The binding site on the target, the inner membrane protein DUF1819 from Rhodobacterales, is rich in arginine and lysine, interspersed with smaller residues on helices and loops. Such a surface is well hydrated, and a binder has to make up for the water it displaces. All structures and binding effects described here are computed, and none has been measured.

Target sequence: MTLARGSGDIGADQPYKMSFTSGGLFLNESIDLAASYLKTSNWIETIALAQSEGLTSLPKEKSKRRVLREITNRLETLSDEELQFLVDTADRQEQRLLLWLSICRAYRLVREFAVEVVQDRYLAYQLEIPIESFDLFIEQKAEWDDTLASTADATRVRLRQVAFKIMREAGVISEDRRIQSTYLSTSLRALIEANTPSDLAVFPGVMAEGGKP

Starting design, a 72-residue minibinder: SERARRLRKMVIVVEAGLDRFMDGDEVDFDGLMEWVEEHGEEYVEDGDFDFDEDDQLLFLDAVTVAQKRRRQ

Predicted starting complex, target first:
Amino acid sequence: MTLARGSGDIGADQPYKMSFTSGGLFLNESIDLAASYLKTSNWIETIALAQSEGLTSLPKEKSKRRVLREITNRLETLSDEELQFLVDTADRQEQRLLLWLSICRAYRLVREFAVEVVQDRYLAYQLEIPIESFDLFIEQKAEWDDTLASTADATRVRLRQVAFKIMREAGVISEDRRIQSTYLSTSLRALIEANTPSDLAVFPGVMAEGGKP
Amino acid sequence: SERARRLRKMVIVVEAGLDRFMDGDEVDFDGLMEWVEEHGEEYVEDGDFDFDEDDQLLFLDAVTVAQKRRRQ
Repeated sequence: MTLARGSGDIGADQPYKMSFTSGGLFLNESIDLAASYLKTSNWIETIALAQSEGLTSLPKEKSKRRVLREITNRLETLSDEELQFLVDTADRQEQRLLLWLSICRAYRLVREFAVEVVQDRYLAYQLEIPIESFDLFIEQKAEWDDTLASTADATRVRLRQVAFKIMREAGVISEDRRIQSTYLSTSLRALIEANTPSDLAVFPGVMAEGGKP
Repeated sequence: SERARRLRKMVIVVEAGLDRFMDGDEVDFDGLMEWVEEHGEEYVEDGDFDFDEDDQLLFLDAVTVAQKRRRQ
């Protein structure tokens, strides 16, 4: 069953989903799929169309299904208005930030890392974020979550690798892992706030508490 | 169980490919995963091997098993 946007079981405060281990941000592929969805208004039809006719930015046919599923899981977290903005209005950086948001919405683990580690370090003026910070974060959460505690070694390595790749591609961190201040245009900020104001916390430098950029 | 059966097949396929996708001690996960998707059927006795969009964690479990066996 394909989940409709804004309805039903979006990965809330339940067990951690760790299936984001494919590739990175998928910027071009995600925009192509979002544009297709805006025409069909149906994720099942959109995926079927992408599989049969292809997206120009996707690799081999077998890898295509895995990538399409991941992109769909992310984009399903965006409202129709956010998807329209992504495709029609956003500049390149705004596209990256919206896709970053979609991942934080889809994956509690990434959202919590973004807020509890990345934003926390940014607000403390600790702009460097060592790779070990992800490992420590997982270990701390694993003390209270059996799913994380039982995670295989290769899975933990891959989660860290993909999380940092996504953050780099989104502009949340630099190539040398320094946390970057992000900017939301007035229009984009308003769209996100209209949906879920607490989502602003995943953008370093955006949460307003005496420290507005 | 069905998952255990699928894992055993995945380990066979991953072990067949792992050395090709090592760079020192690091695994090229994307390369290996694509190789498994393309060639995995060739390494299973009955040809009954499938890699779908939900098998990423199963694949990573199999890599963990294969890496442990390689160190022995």

The starting binder engages the target through its second and third helices. Helix 2 rests Phe29 and Met33 on the target and forms salt bridges from Asp30, Glu37 and Glu38 to target Arg158, Arg66 and Lys60, respectively. Helix 3 contributes the hydrogen bonds of Gln56, a salt bridge from Glu53 to target Arg69, and contacts from Leu57, Leu60, Val63 and Thr64. Each step makes replacements in the incumbent, the best design up to that point, and is compared with it.

## Step 1: positions 33, 61 and 64

With M33L/D61E/T64S, the modelled interface improves. Leu33 takes over methionine's contact with target Arg66, and Glu61, like the aspartate, only grazes target Ala152 and Thr155. Ser64 gives up threonine's contact with target Ala152 and its hydrogen bond to the Ala154 backbone. Elsewhere, binder Asp30 gains a hydrogen bond to the backbone of target Gly23, while Phe29 and Glu53 lose some packing. No single replacement can be credited, and all three are carried forward.

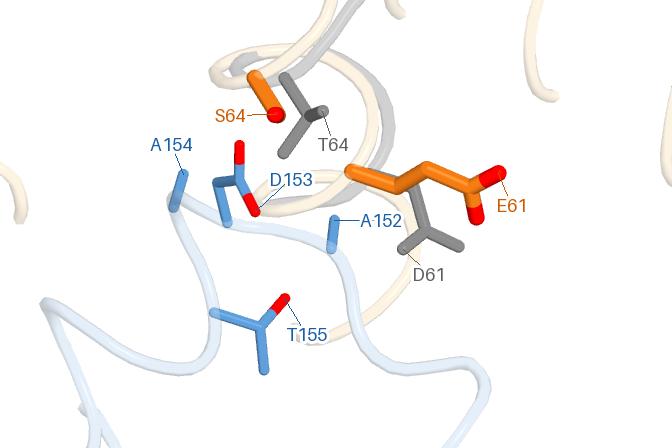
T64S and D61E near target Ala152, Asp153, Ala154 and Thr155, with old side chains in gray, new ones in orange and target residues in blue. Throughout, dashed lines are the polar contacts of just the one model drawn; the text follows the consensus of the predictions, so the two can differ.

## Step 2: position 47

G47F comes out ahead in the prediction. Neither residue at this loop position keeps a lasting contact with the target, so the effect is presumably indirect, perhaps through a less flexible loop. Nearby, binder Asp50 gains a salt bridge and a backbone hydrogen bond to target Arg69. Phe29 picks up target Val157, and Leu60 leaves target Thr21. This design becomes the incumbent.

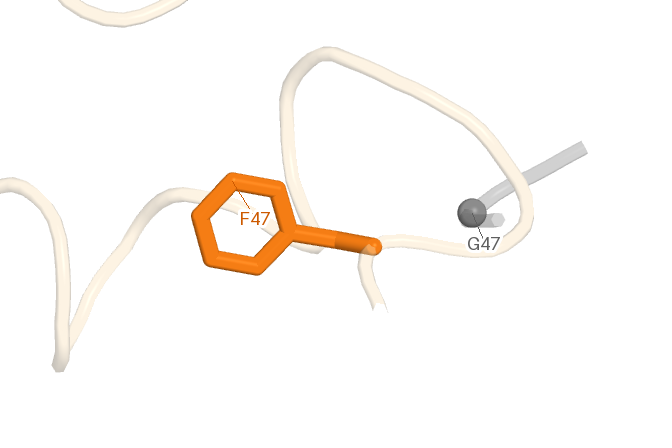
G47F, with the old binder laid onto the new pose and no target residue close enough to be drawn.

## Step 3: positions 29, 33 and 51

F29H/L33H/F51Y is predicted to be strongly deleterious and is dropped. Phe29 spans target Ala154, Val157, Arg158 and Gln161, whereas His29 retains only Arg158. His33 still meets target Arg66, and Tyr51 lies against that arginine but lacks the hydrogen bond from the Phe51 backbone to target Arg69. Reduced nonpolar coverage is a plausible cause, although the three effects cannot be separated.

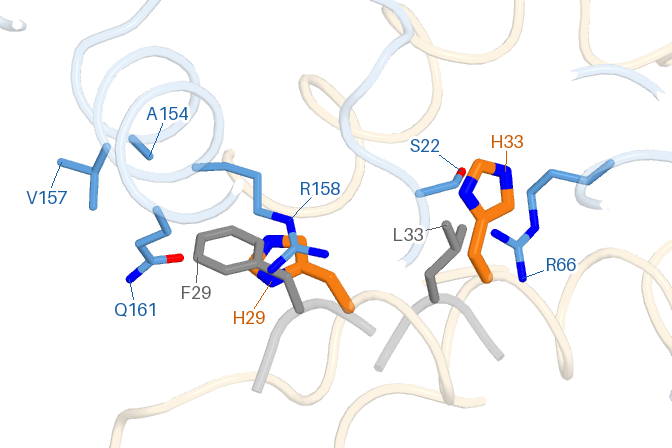
F29H and L33H with target Arg66, Ala154, Val157, Arg158 and Gln161.

## Step 4: positions 30, 57 and 60

The predicted effect of D30E/L57R/L60T is large and negative, and the variant cannot be placed reliably on the target. In the incumbent, Asp30 bonds to target Gly23 and Arg158, Leu57 covers target Met18, and Leu60 lies on target Thr155 and Arg158. Exchanging both leucines for polar residues probably removes useful nonpolar surface; the cost of the longer acid is unknown.

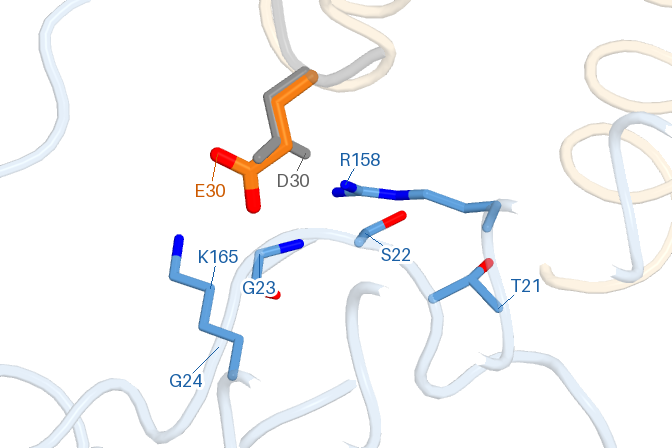
D30E near target Gly23 and Arg158, with the variant laid onto the earlier design's pose.

## Step 5: positions 50, 53 and 57

Predicted binding is much weaker with D50S/E53D/L57V. Ser50 keeps the backbone hydrogen bond to target Arg69 but loses aspartate's salt bridges to Arg65 and Arg69. Asp53 hydrogen-bonds to target Ser19, yet lacks glutamate's contact with Lys17 and its bond to the Met18 backbone. Val57 only brushes target Met18. Lost charge and shorter reach may both contribute.

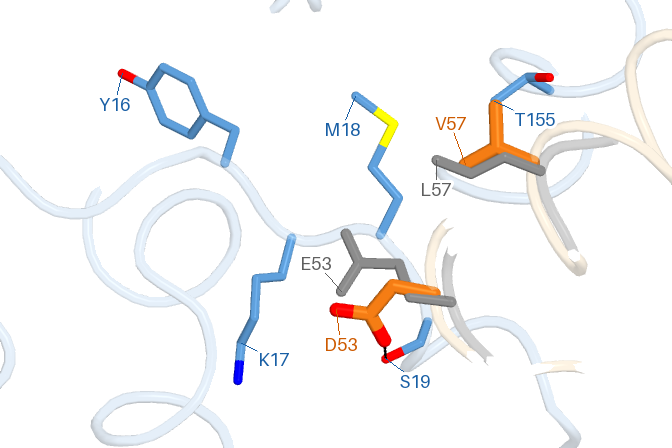
E53D and L57V beside target Lys17, Met18, Ser19 and Thr155.

## Step 6: position 54

D54E is predicted to be essentially neutral. Neither acid at this helix 3 position engages the target persistently, and the charge is conserved, which would explain why the added methylene matters little. The incumbent keeps Asp54.

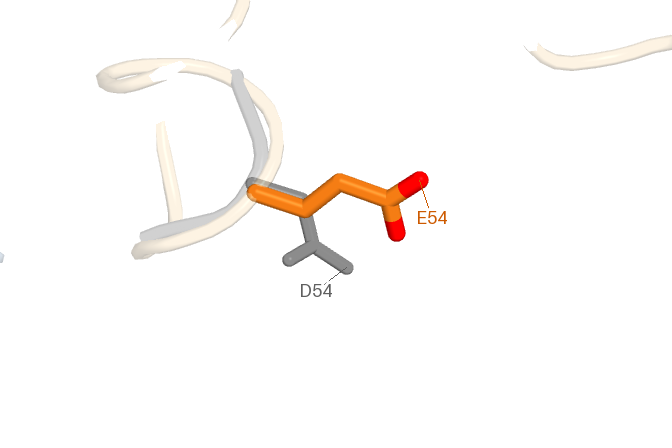
D54E, with no target residue close enough to be drawn.

## Step 7: positions 33, 56 and 65

L33F/Q56E/V65I comes out behind in the prediction. Phe33 preserves the contact with target Arg66, and binder position 65 stays clear of the target. Glu56 keeps glutamine's hydrogen bond to target Ser22 and adds one to Thr21, but no longer rests on Arg66. Binder Asp50 also loses its bonds to target Arg69, and Glu53 leaves target Lys17. These losses may outweigh the gains, but cannot be assigned to one replacement.

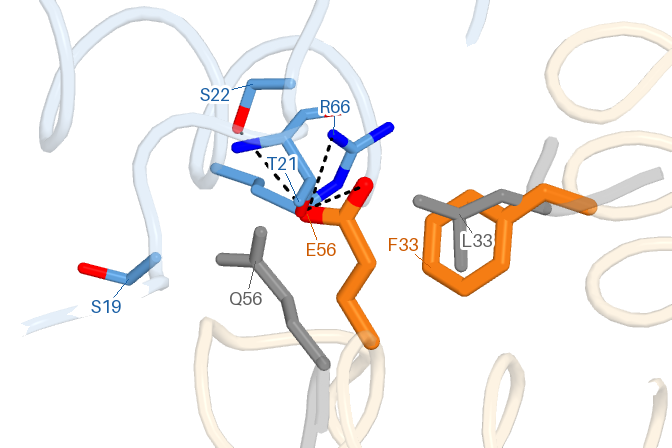
Q56E and L33F with target Ser19, Thr21, Ser22 and Arg66.

## Step 8: position 33

The modelled interface deteriorates sharply with L33A. Leucine lies against target Arg66, which alanine scarcely reaches, and binder Glu53 loses its contacts with target Lys17 and Met18. Arginine has a hydrocarbon stem below its charged tip, and a methyl group is probably too small to cover it.

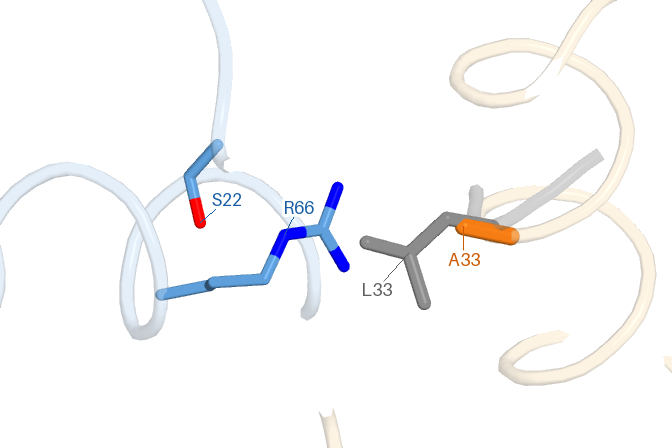
L33A beside target Ser22 and Arg66.

## Step 9: positions 30, 34 and 50

D30K/E34Y/D50G falls far behind in the prediction, and no dependable bound arrangement emerges. The incumbent's Glu34 only skims target Ser63 and Arg66, but Asp30 pairs with target Arg158, and Asp50 with Arg65 and Arg69. Removing three acids and adding a lysine likely spoils the charge match with this basic surface.

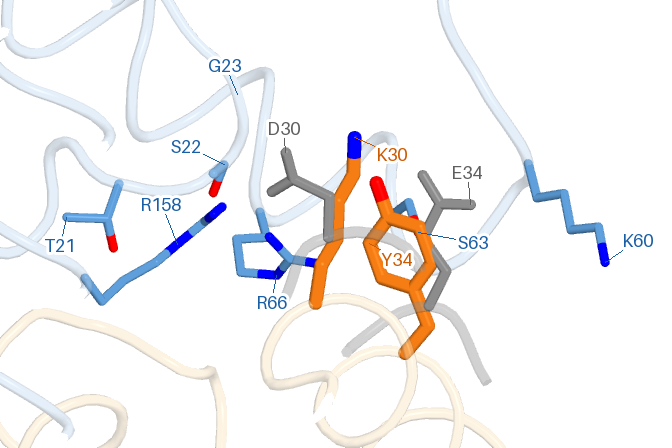
D30K and E34Y with target Gly23, Ser63, Arg66 and Arg158.

## Step 10: positions 34, 51 and 67

For E34L/F51Q/Q67I, predicted binding is far weaker. Leu34 remains as peripheral as the glutamate, and Ile67 loses glutamine's faint contact with target Ala154. Gln51 keeps the backbone bond to target Arg69 and adds packing and hydrogen bonds with Lys62 and Arg66, while binder Asp50 loses its salt bridge to Arg69. These mixed changes do not readily explain so large a decline.

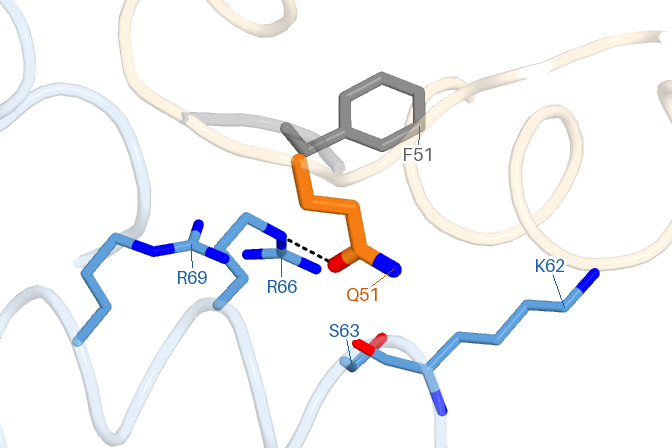
F51Q among target Lys62, Ser63, Arg66 and Arg69.

## Step 11: position 53

E53R has a negative predicted effect. The arginine still lies against target Ser19, but loses glutamate's hydrogen bond to the Met18 backbone and brings a positive charge close to target Lys17. Repulsion and the missing bond are the likely costs.

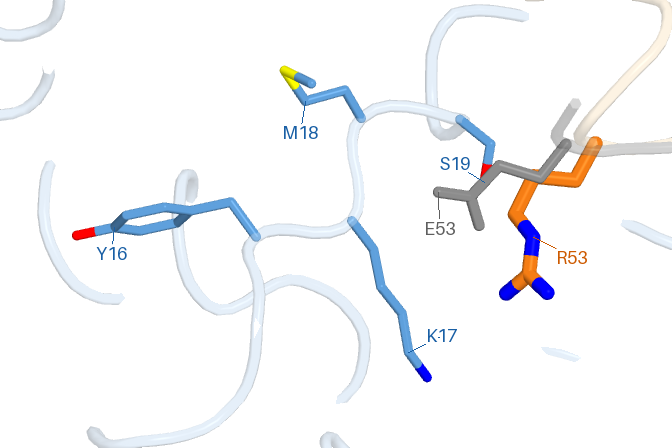
E53R beside target Tyr16, Lys17, Met18 and Ser19.

## Step 12: position 37

E37L is predicted to be deleterious. Leucine maintains the contacts with target Lys62 and Ser63 but cannot form glutamate's salt bridge to Arg66. Binder Gln56 gains a hydrogen bond to target Thr21, apparently too little to compensate. The comparison suggests that position 37 contributes through charge as well as shape.

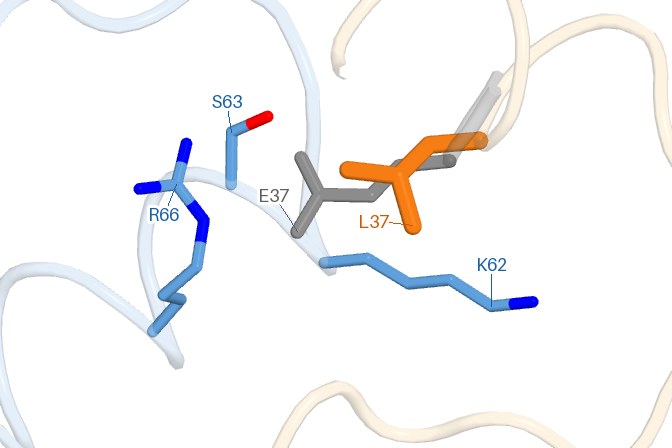
E37L with target Lys62, Ser63 and Arg66.

## Step 13: position 33

With L33Y, predicted binding is weaker. Tyrosine rests on target Arg66 as leucine does, and binder Leu60 gains contact with target Thr21, so the contacts do not account for the decline. A rigid, bulkier ring may fit this spot less well than an aliphatic chain.

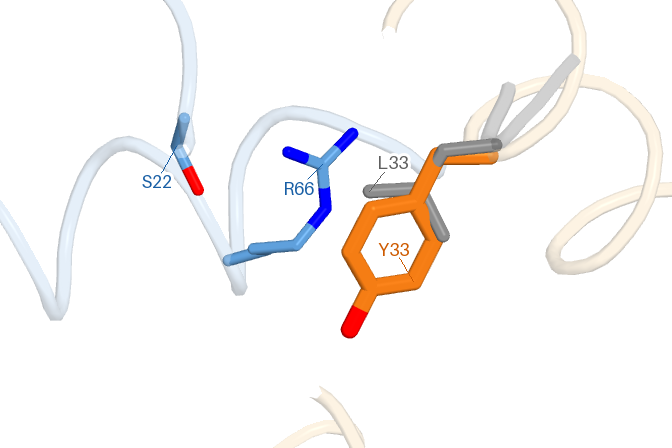
L33Y beside target Ser22 and Arg66.

## Step 14: position 30

D30K makes the modelled interface deteriorate substantially. The salt bridge to target Arg158 and the hydrogen bond to the Gly23 backbone both disappear, leaving lysine in marginal contact with Ser22 and Arg158. A new hydrogen bond from binder Glu53 to target Ser19 does not offset this. The charge reversal is costly by itself and may explain much of step 9.

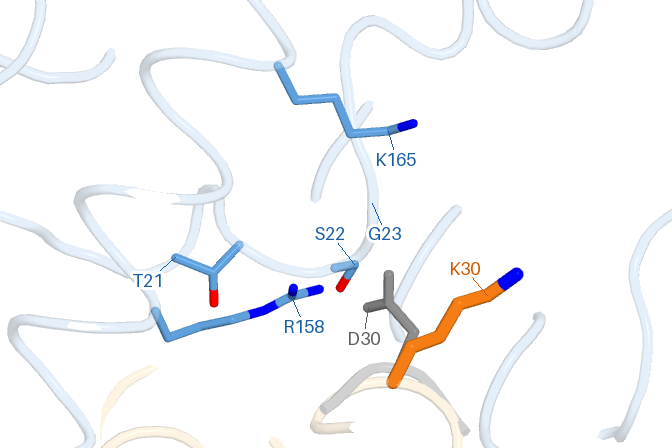
D30K near target Ser22, Gly23, Arg158 and Lys165.

## Step 15: position 33

The predicted effect of L33K is strongly negative, with the binder's placement left uncertain. Lysine offers a hydrocarbon stem in place of leucine, but would also carry a positive charge toward target Arg66. Together with the alanine and tyrosine variants, this suggests a preference for an uncharged side chain of intermediate size.

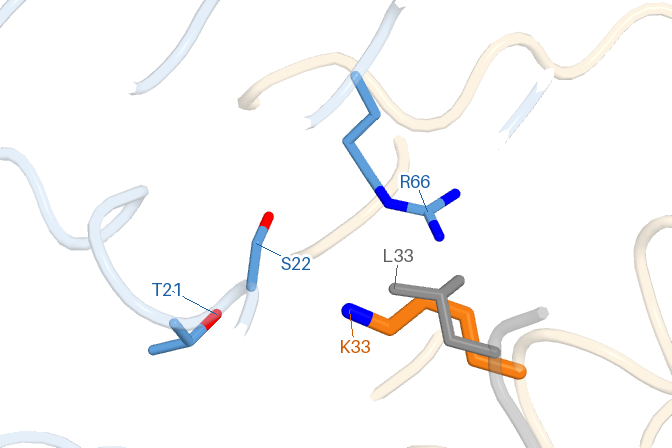
L33K with target Thr21, Ser22 and Arg66.

## Step 16: position 60

L60R comes out far behind in the prediction and yields no trustworthy model of the complex. Leu60 sits against target Thr155 and Arg158. An arginine there would probably crowd the site and repel Arg158, the partner of binder Asp30.

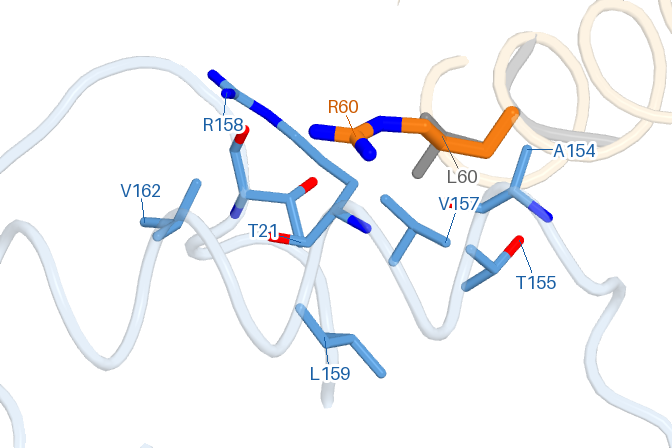
L60R near target Thr21, Ala154, Thr155 and Arg158, with the variant laid onto the earlier design's pose.

## Step 17: positions 37, 41 and 60

Predicted binding weakens greatly with E37A/E41D/L60F. Ala37 loses the salt bridge to target Arg66 and the contact with Ser63, and hardly reaches Lys62. Asp41 loses glutamate's slight contact with that lysine. Phe60 extends leucine's footprint to target Thr21 and Ala154, while binder Gln56 trades target Arg66 for a hydrogen bond to Thr21. Step 12 makes Ala37 a likely contributor, and the effect of Phe60 alone is unresolved.

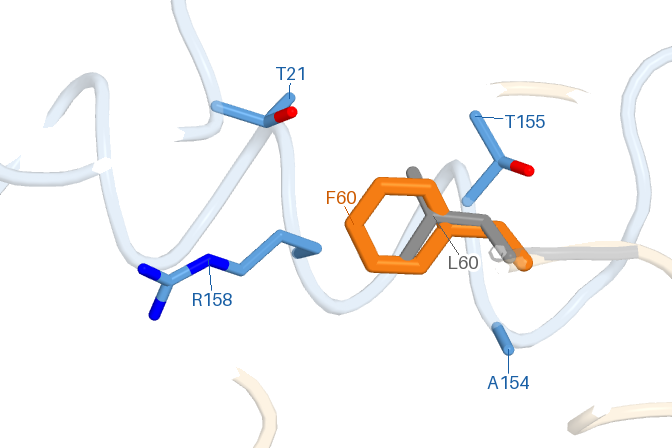
L60F against target Thr21, Ala154, Thr155 and Arg158.

## Step 18: position 29

F29E is predicted to be highly deleterious, and the model settles on no clear binding position. The phenyl ring covers target Ala154, Val157, Arg158 and Gln161. Although glutamate could in principle pair with Arg158, this patch appears to need broad nonpolar contact more than another charge.

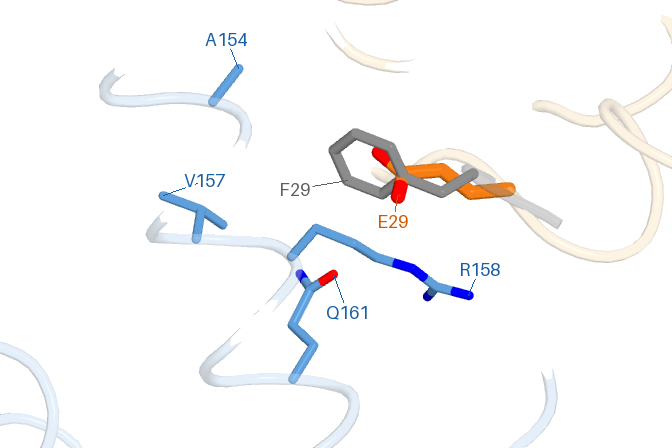
F29E with target Ala154, Val157, Arg158 and Gln161.

## The resulting design

The best design overall is that of step 2, carrying M33L/G47F/D61E/T64S. It comes out far ahead of the starting design in the prediction, and its interface is modelled with confidence.

Final sequence: SERARRLRKMVIVVEAGLDRFMDGDEVDFDGLLEWVEEHGEEYVEDFDFDFDEDDQLLFLEAVSVAQKRRRQ

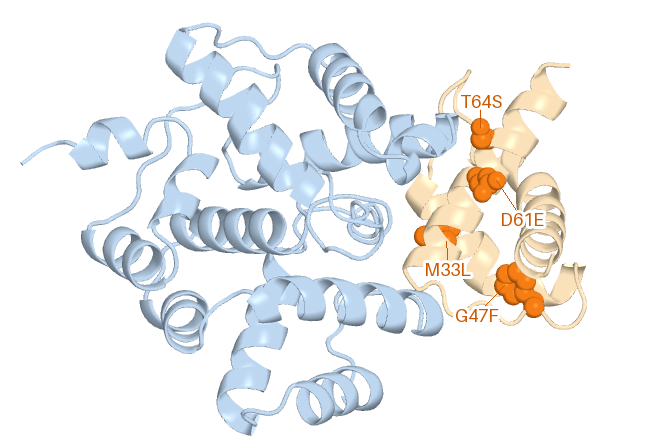
The final complex, with the target in pale blue, the binder in pale orange and side chains that differ from the start as orange spheres.

## What the target wants from a binder

The predictions favor acids positioned to meet the target's arginines: binder Asp30 at Arg158, Glu37 at Arg66, and Asp50 at Arg65 and Arg69, although Asp50 is never replaced alone. Binder Glu53 suits the target loop from Lys17 to Ser19. Among these polar contacts, the predictions favor nonpolar side chains: a phenyl ring at binder position 29 over target Ala154, Val157 and Arg158, and leucines at position 33 against Arg66 and position 60 against Thr155 and Arg158. Binder Leu57 on target Met18 and Gln56 at target Ser22 and Arg66 also support the interface, though their replacements are seen only in combination. Binder Phe47 is favored without touching the target.

The changes to avoid, according to the predictions, are positive charge at binder positions 30, 33, 53 and 60, loss of the acid at 37, and alanine or tyrosine at 33. An acid in place of Phe29 is also strongly disfavored, so even this basic site appears to want negative charge only at particular positions, with nonpolar packing preserved between them.